The binder covers a largely helical surface of a CMP/dCMP-type deaminase domain-containing protein, together with the neighbouring strands and loops. Nonpolar side chains fill much of this patch, with charged and polar ones around them. All the structures and changes in binding described here come from computation, not from experiment.

Target sequence: MERAQEFDLAFMRCAESIAELSRCTRLKVGAIIVKDGNIISMGYNGTPKGFDNCCEVEVNKWNEELQEEETVLATKEEVLHAEANAITKAAKSTYSTDGASLYCTDSCCFGCAKLIVQAGISSFFYKRAYRDQSGLDLLRKAGIKVTQVTY

Starting binder sequence: DEEKMRQIFEIREQFLGNVAMAVELLEERLEEDDADPDALLRVLREFIEIRMEHAAARIERVLRQ

The predicted pose of the binder on its target:
């Protein structure tokens, strides 16, 4: 394994560490943005600044198989994905994300893929894949290098 | 030499900046009513260890050029 690939592992481990800061109980996701070997931004999934920090609410959902109401945890609509938080934190800083690499503990959804494309990210790294590949497919169509980091 | 020293200084500044970024996130989490300081400190310690190992490897690469 080349030393550059070893550094990709270190950056992904950093994203995993940041993910542990998330208040979300269903899934904790972390992201970091790297440019020229330096972390220029980081984020985890959570509510916007100034909002209540709890990511989930209990909702009643009709279960068609059981023909009854059941209570489940649903993610609040205002919860931002780790990628979006990392990108928007960079937007409030002096760093530019243009040409940067983004490391995320999970693959991106289609909505975040649009942000990643427009932020000028050139390389996207993820550890765990979503079943829905539409986000990664958009990144590939935009010419962004997509790499799964396994360890 | 001068180029190696410049590279080492840059690596040091990036490492310190990354630690400061992580501390800022931890400070935001510590202000919350349900914060668990021991858990947050474990995350910070892990992050610093990873960044320190990475910085050391980069410095070693510079010294062996």
């Amino acid at each position: 394994m080349e030393r550059a690939q070893e550094f990709d592992l270190a950056f992904m481990r950093c994203a995993e560490s940041i993910a542990e800061l998330s208040r979300c109980t269903r899934l904790k996701v972390g992201a970091i943005i790297v440019k020229d070997g330096n972390i220029i931004s980081m984020g985890y999934n959570g509510t916007p600044k100034g909002f209540d920090n709890c990511c989930e609410v209990e909702v009643n959902k009709w279960n068609e198989e059981l023909q009854e109401e059941e209570t489940v945890l649903a993610t609040k609509e205002e919860v931002l994905h780790a990628e979006a938080n990392a990108i928007t934190k960079a937007a409030k800083s002096t760093y530019s994300t243009d040409g940067a690499s983004l490391y995320c503990t999970d693959s991106c959804c289609f909505g975040c893929a649009k942000l990643i494309v427009q932020a000028g990210i050139s390389s996207f790294f993820y550890k765990r894949a979503y079943r829905d590949q539409s986000g990664l497919d958009l990144l590939r169509k935009a010419g962004i290098k997509v790499t799964q980091v396994t360890y | 030499d001068e180029e190696k020293m410049r590279q080492i200084f840059e690596i040091r500044e990036q490492f310190l900046g990354n630690v400061a970024m992580a501390v800022e996130l931890l400070e935001e989490r510590l202000e919350e009513d349900d914060a668990d300081p021991d858990a947050l400190l474990r995350v910070l310690r892990e992050f610093i260890e990873i960044r320190m190992e990475h910085a050391a490897a980069r410095i070693e690469r510079v010294l062996r050029q």

The binder lays two helices, joined by a loop, against the target. Every replacement is in the binder, and each variant is made from and compared with the working design, the best one up to that point.

What happens with Ala22Ser/Arg61Tyr?

Prediction: The variant scores below the starting design. Ser22, like the alanine, only grazes target Met42. In the second helix, Tyr61 rests against target Arg3, removing a pairing of like charges but giving up the arginine's packing on target Phe7. Binder Ala57 also leaves Phe7, so poorer cover of that ring may contribute.

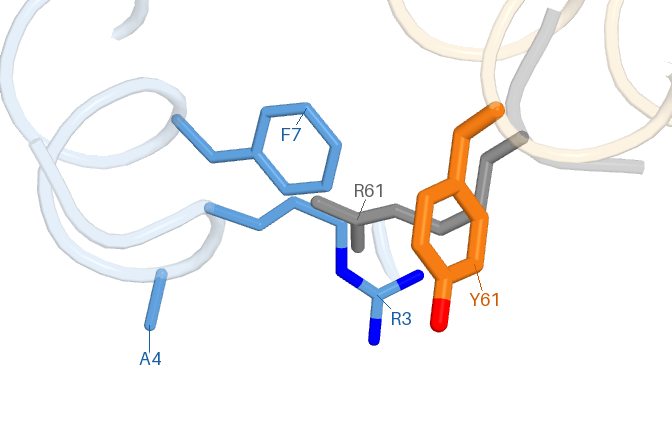
Arg61Tyr near target Arg3 and Phe7, with the old side chain gray, the new one orange and target residues blue. Dashes in these pictures mark polar contacts in a single prediction; the text counts only contacts that most of the models share.

How does Gln14Asn/Leu25Val fare?

Prediction: It scores below the starting design. Both replacements shorten side chains in the first helix. Asn14 still lies against target Asn38, while Val25 keeps target Met42 and adds Tyr44 but no longer reaches Ile18 or Leu21. That lost nonpolar contact is a possible cost, though the pair cannot be separated.

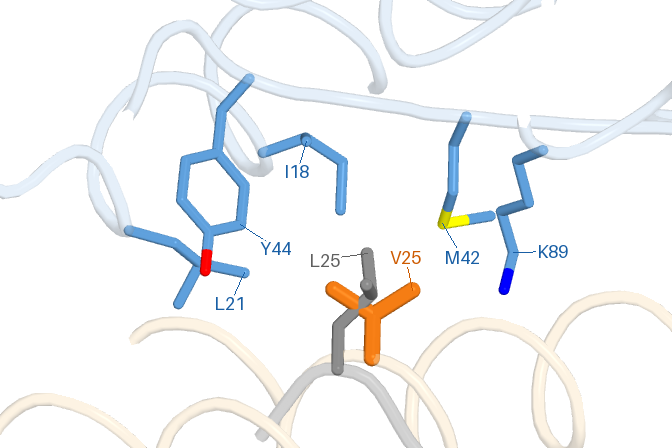
Leu25Val among target Ile18, Leu21, Met42 and Tyr44.

What comes of Arg51Asn/Glu53Gln?

Prediction: The two designs score about level, and the starting design stays. Arg51 packs on target Phe11, Cys14 and Ile39, whereas Asn51 only brushes the last two. Position 53 remains marginal to target Arg13. Arginine's packing may be dispensable, or offset by a new salt bridge between binder Glu28 and target Lys89.

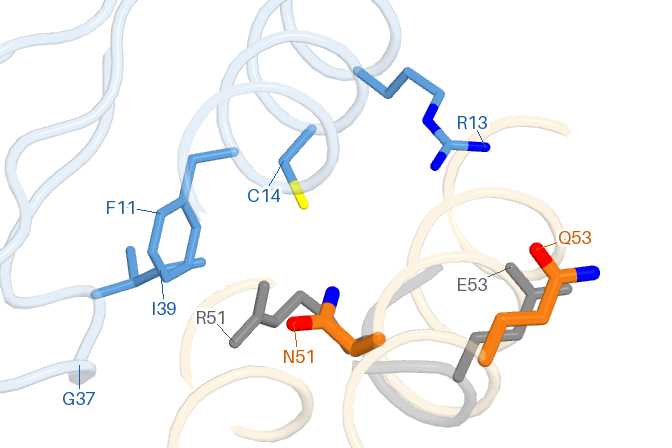
Arg51Asn/Glu53Gln with target Phe11, Arg13, Cys14 and Ile39.

What does Glu60Ile do?

Prediction: It scores above the starting design and becomes the working design. Glu60, late in the second helix, hardly meets target Arg3, and Ile60 has no lasting target contact. The benefit is presumably indirect: binder Arg61 gains a salt bridge with target Glu6, perhaps freed by losing its acidic neighbour, and binder Asp33 gains one with target Arg23.

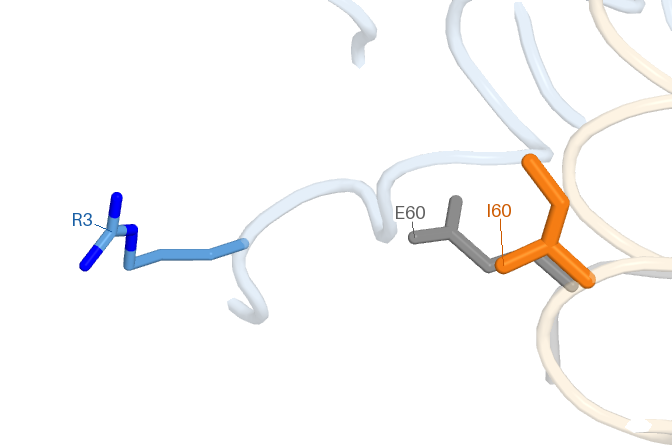
Glu60Ile and target Arg3.

How about Ala22Val?

Prediction: The score is essentially unchanged, and valine is not kept. It packs on target Met42, which alanine only skims, but binder Leu25 loses target Ile18. One nonpolar contact may simply be traded for another.

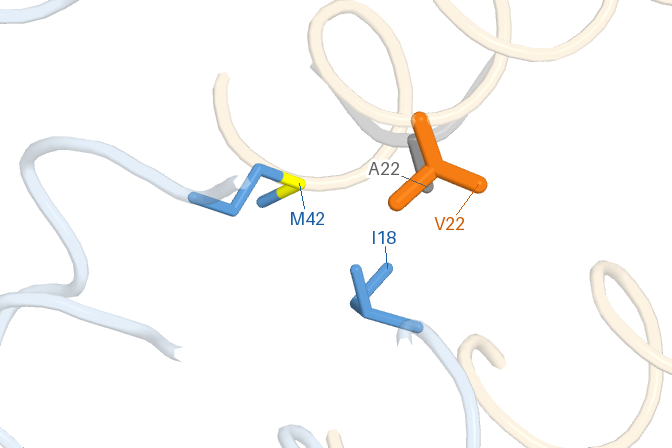
Ala22Val beside target Ile18 and Met42.

Where does Asn18Leu lead?

Prediction: This variant scores far below the working design. Asn18, in the first helix, hydrogen-bonds to target Asn38 and the backbone of target Ile39. Leucine is similar in size but its side chain cannot make such bonds, and the binder no longer has a reliably modelled position on the target. The asparagine probably anchors the helix to this strand.

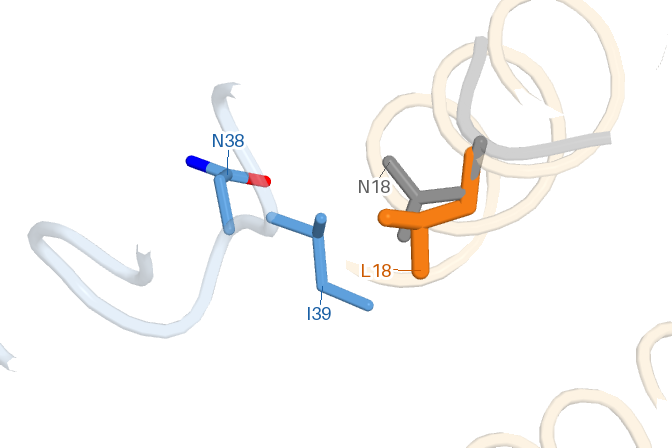
Asn18Leu next to target Asn38 and Ile39.

What is the effect of Glu46Leu/Phe47Val?

Prediction: The pair scores far below the working design. Leu46 removes an acid from beside target Glu20 but scarcely reaches the target. Phe47 fills a nonpolar hollow formed by target Cys14, Ile18, Ile39 and Met42, while Val47 merely brushes Ser17 and Ile18. Emptying that hollow is the likeliest cost, although both replacements may matter.

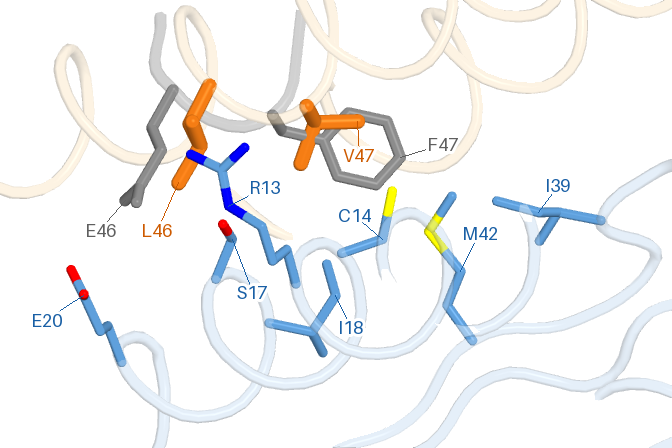
Glu46Leu/Phe47Val with target Cys14, Ser17, Ile18, Glu20, Ile39 and Met42.

What follows from Gln14Ser/Met21Thr?

Prediction: The score falls far below that of the working design. Ser14 hydrogen-bonds to target Asn38, while binder Asn18 loses its bond there. Met21 spreads over target Ile39, Ile40, Met42 and Tyr95, but Thr21 retains only Met42. A short, branched side chain seems a poor stand-in for methionine's flexible reach.

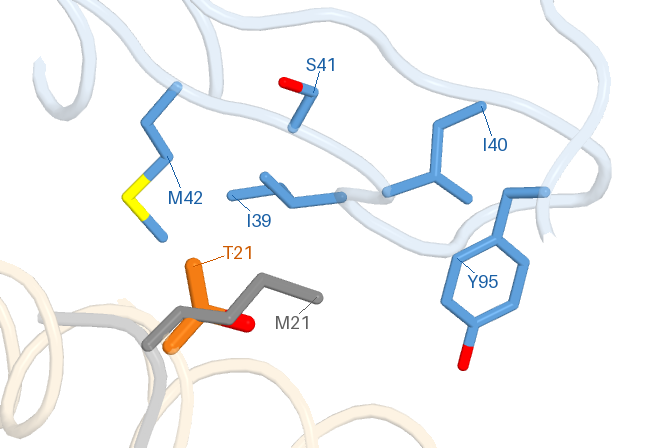
Met21Thr facing target Ile39, Ile40, Met42 and Tyr95.

How does Leu25Val/Met52Arg compare?

Prediction: It scores below the working design. Val25 again keeps target Met42 and lets go of Ile18 and Leu21. Position 52 makes no sustained target contact as either residue. Reduced packing could explain the drop, but so could an effect of Arg52 within the binder.

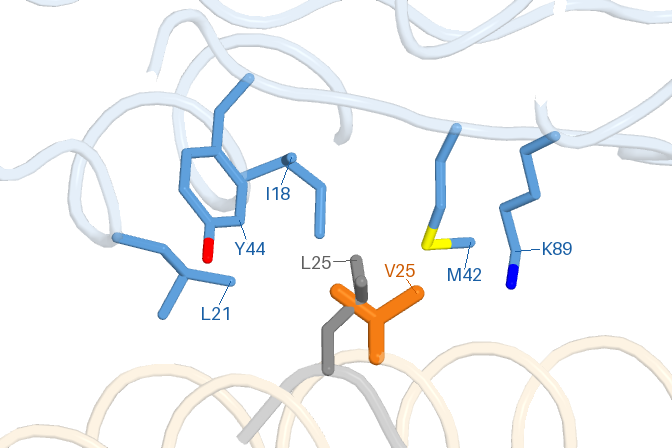
Leu25Val near target Ile18, Leu21 and Met42.

What results from Ala22Leu/Ala39Leu?

Prediction: The variant scores above the working design, and both leucines are carried forward. Leu22 packs on target Met42, and Leu39, in the second helix, comes lightly against target Glu20, where alanine had no partner. Binder Leu25 meanwhile withdraws from target Ile18 and Leu21. Added nonpolar bulk may improve the fit, but neither leucine can be credited alone, especially as valine also reached Met42 without a gain.

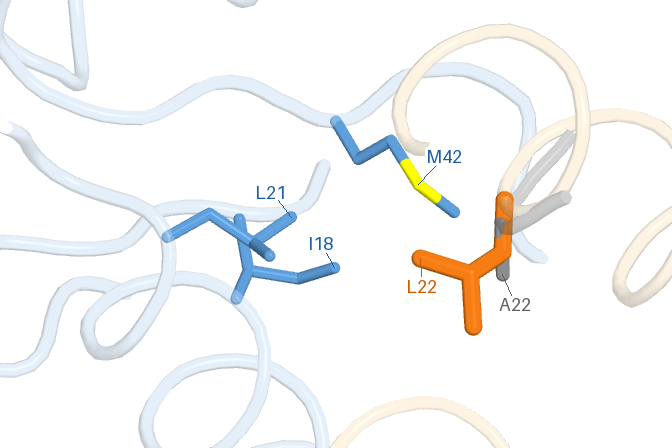
Ala22Leu with target Ile18, Leu21 and Met42.

What happens with Gln14Asn/Leu39Arg?

Prediction: These replacements score far below the working design. Asn14 preserves the contact with target Asn38. Arg39 forms a salt bridge and a backbone hydrogen bond with target Glu20, but sits near the positive target Lys28, and binder Arg42 loses its own bridge to Glu20. The new charge may just displace an existing partner, though Asn14 could also be responsible.

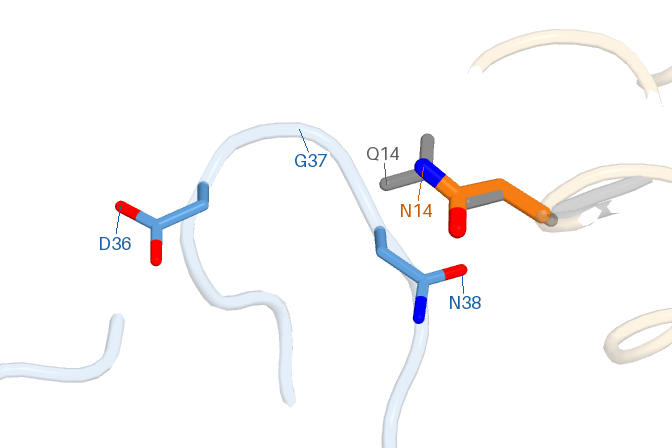
Gln14Asn beside target Asp36, Gly37 and Asn38.

How does Glu32Ala/Phe47Val/Arg61Pro turn out?

Prediction: It scores below the working design. In the loop, Ala32 gives up glutamate's salt bridge to target Arg23 and hydrogen bond to Asn53. Val47 again leaves the hollow underfilled. Pro61 loses target Glu6 and Phe7, and proline tends to disrupt helices. Any of these could contribute.

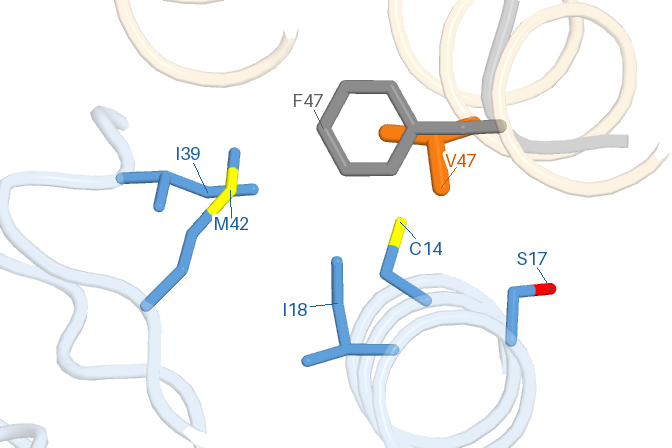
Phe47Val among target Cys14, Ile18, Ile39 and Met42.

What does Glu24Trp do?

Prediction: It scores about the same and is set aside. Glu24, in the first helix, forms a salt bridge with target Lys89, while tryptophan finds no stable partner on the target. The bridge appears expendable, and the large ring brings no evident benefit.

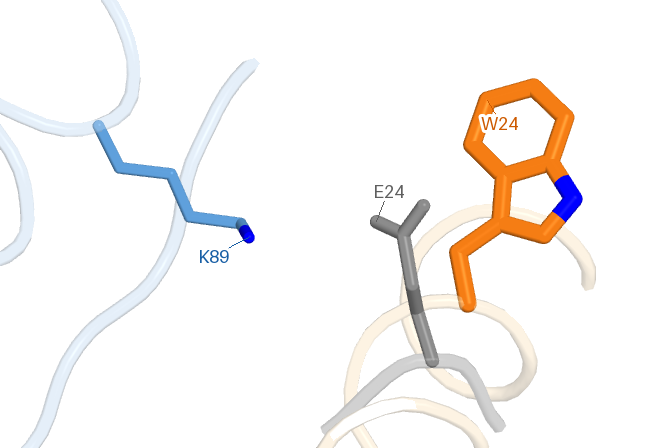
Glu24Trp and target Lys89.

What comes of Glu32Ala/Ile50Ser/Gln65Tyr?

Prediction: The result scores below the working design. Ala32 again sheds the polar bonds to target Arg23 and Asn53. Ile50 packs on target Ala10, Arg13 and Cys14, a stretch of helix that the small, polar serine hardly covers. Position 65 stays clear of the target, so the other two replacements are likelier causes.

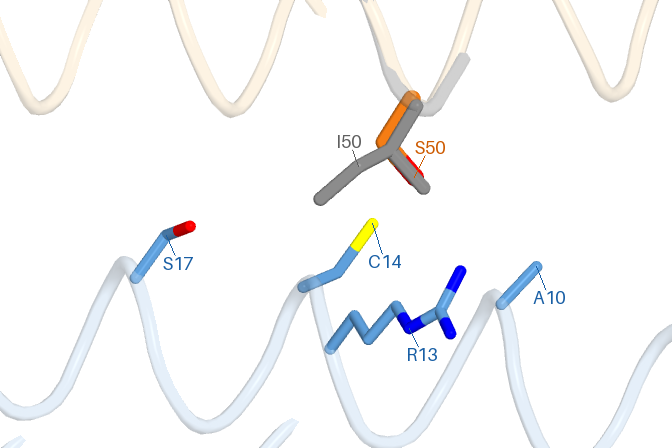
Ile50Ser against target Ala10, Arg13 and Cys14.

How about Gln14Thr/His54Val?

Prediction: Its score roughly matches the working design, which stays. Thr14 maintains packing on target Asn38. Val54 keeps target Phe7 but loses the histidine's contact with Phe11. Binder Leu25 picks up target Ile18, Leu21 and Tyr44, which may compensate.

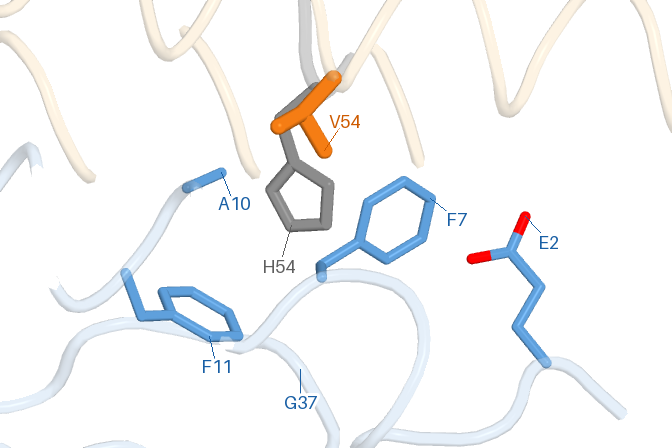
His54Val near target Phe7 and Phe11.

What is the effect of Gln65Arg?

Prediction: The score barely moves, and glutamine remains. Neither side chain at the binder's C-terminus engages the target consistently, so the added charge presumably has little to act on.

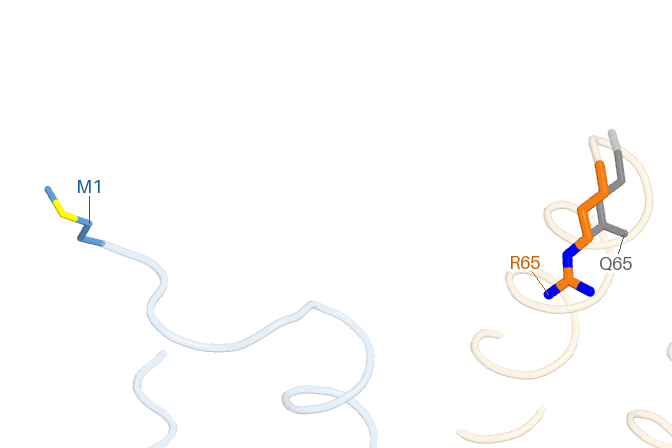
Gln65Arg and target Met1.

Where does Leu25Val/Arg42Ala/Arg51Leu lead?

Prediction: The variant scores above the working design, and all three replacements are kept. Val25 holds target Met42, by now the leucine's only packing partner, so shortening may cost little here. Ala42 gives up a salt bridge with target Glu20. Leu51 keeps target Cys14 but loses Phe11 and Ile39. Binder Gln14 and Asn18 shift from target Asn38 to backbone hydrogen bonds with Asp36 and Gly37, respectively. Removing a charge from the nonpolar patch at position 51 might help, but the contacts do not clearly explain the gain.

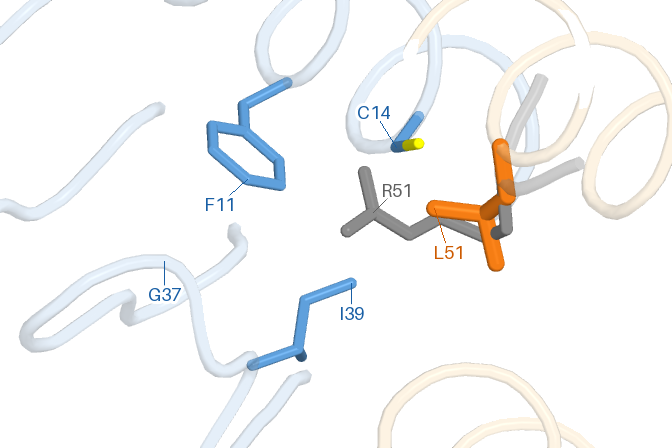
Arg51Leu with target Phe11, Cys14 and Ile39.

This last variant is the best overall. It carries Ala22Leu/Leu25Val/Ala39Leu/Arg42Ala/Arg51Leu/Glu60Ile, scores far above the starting design and has a confidently predicted interface.

Final binder sequence: DEEKMRQIFEIREQFLGNVAMLVEVLEERLEEDDADPDLLLAVLREFIEILMEHAAARIIRVLRQ

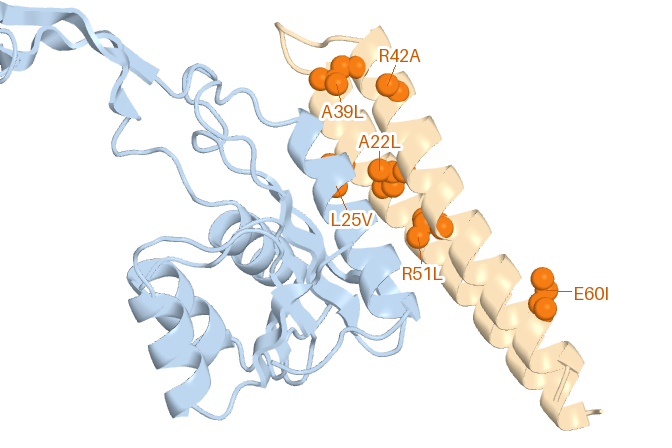
The final complex, with the target pale blue, the binder pale orange and side chains that differ from the start as orange spheres.

For this target, the predictions favor a nonpolar centre held in place by hydrogen bonds. The clearest requirement is at binder position 18, where asparagine bonds to the target backbone at Gly37 and Ile39. Evidence from combined replacements also supports a large aromatic side chain at 47 over target Cys14, Ile32, Ile39 and Met42, a long nonpolar one at 21 over target Ile40, Met42 and Tyr95, and isoleucine at 50 against target Ala10, Arg13 and Cys14. Leucines at binder positions 22, 39 and 51 and valine at 25 belong to favored combinations, although Val25 also appears in poorer ones.

Around the edge, the models favor acidic binder loop residues, Glu32 and Asp34, facing target Arg23, and binder Arg61 facing target Glu6, with isoleucine preferred to glutamate at neighbouring position 60. Not every salt bridge seems needed, since those from binder positions 24 and 42 can go, and position 65 tolerates a new charge. The predictions argue against replacing the binder's Asn18 with a nonpolar residue and, less directly, against shrinking Met21, Phe47 or Ile50, stripping the charge from Glu32, or introducing asparagine at 14 or arginine at 39.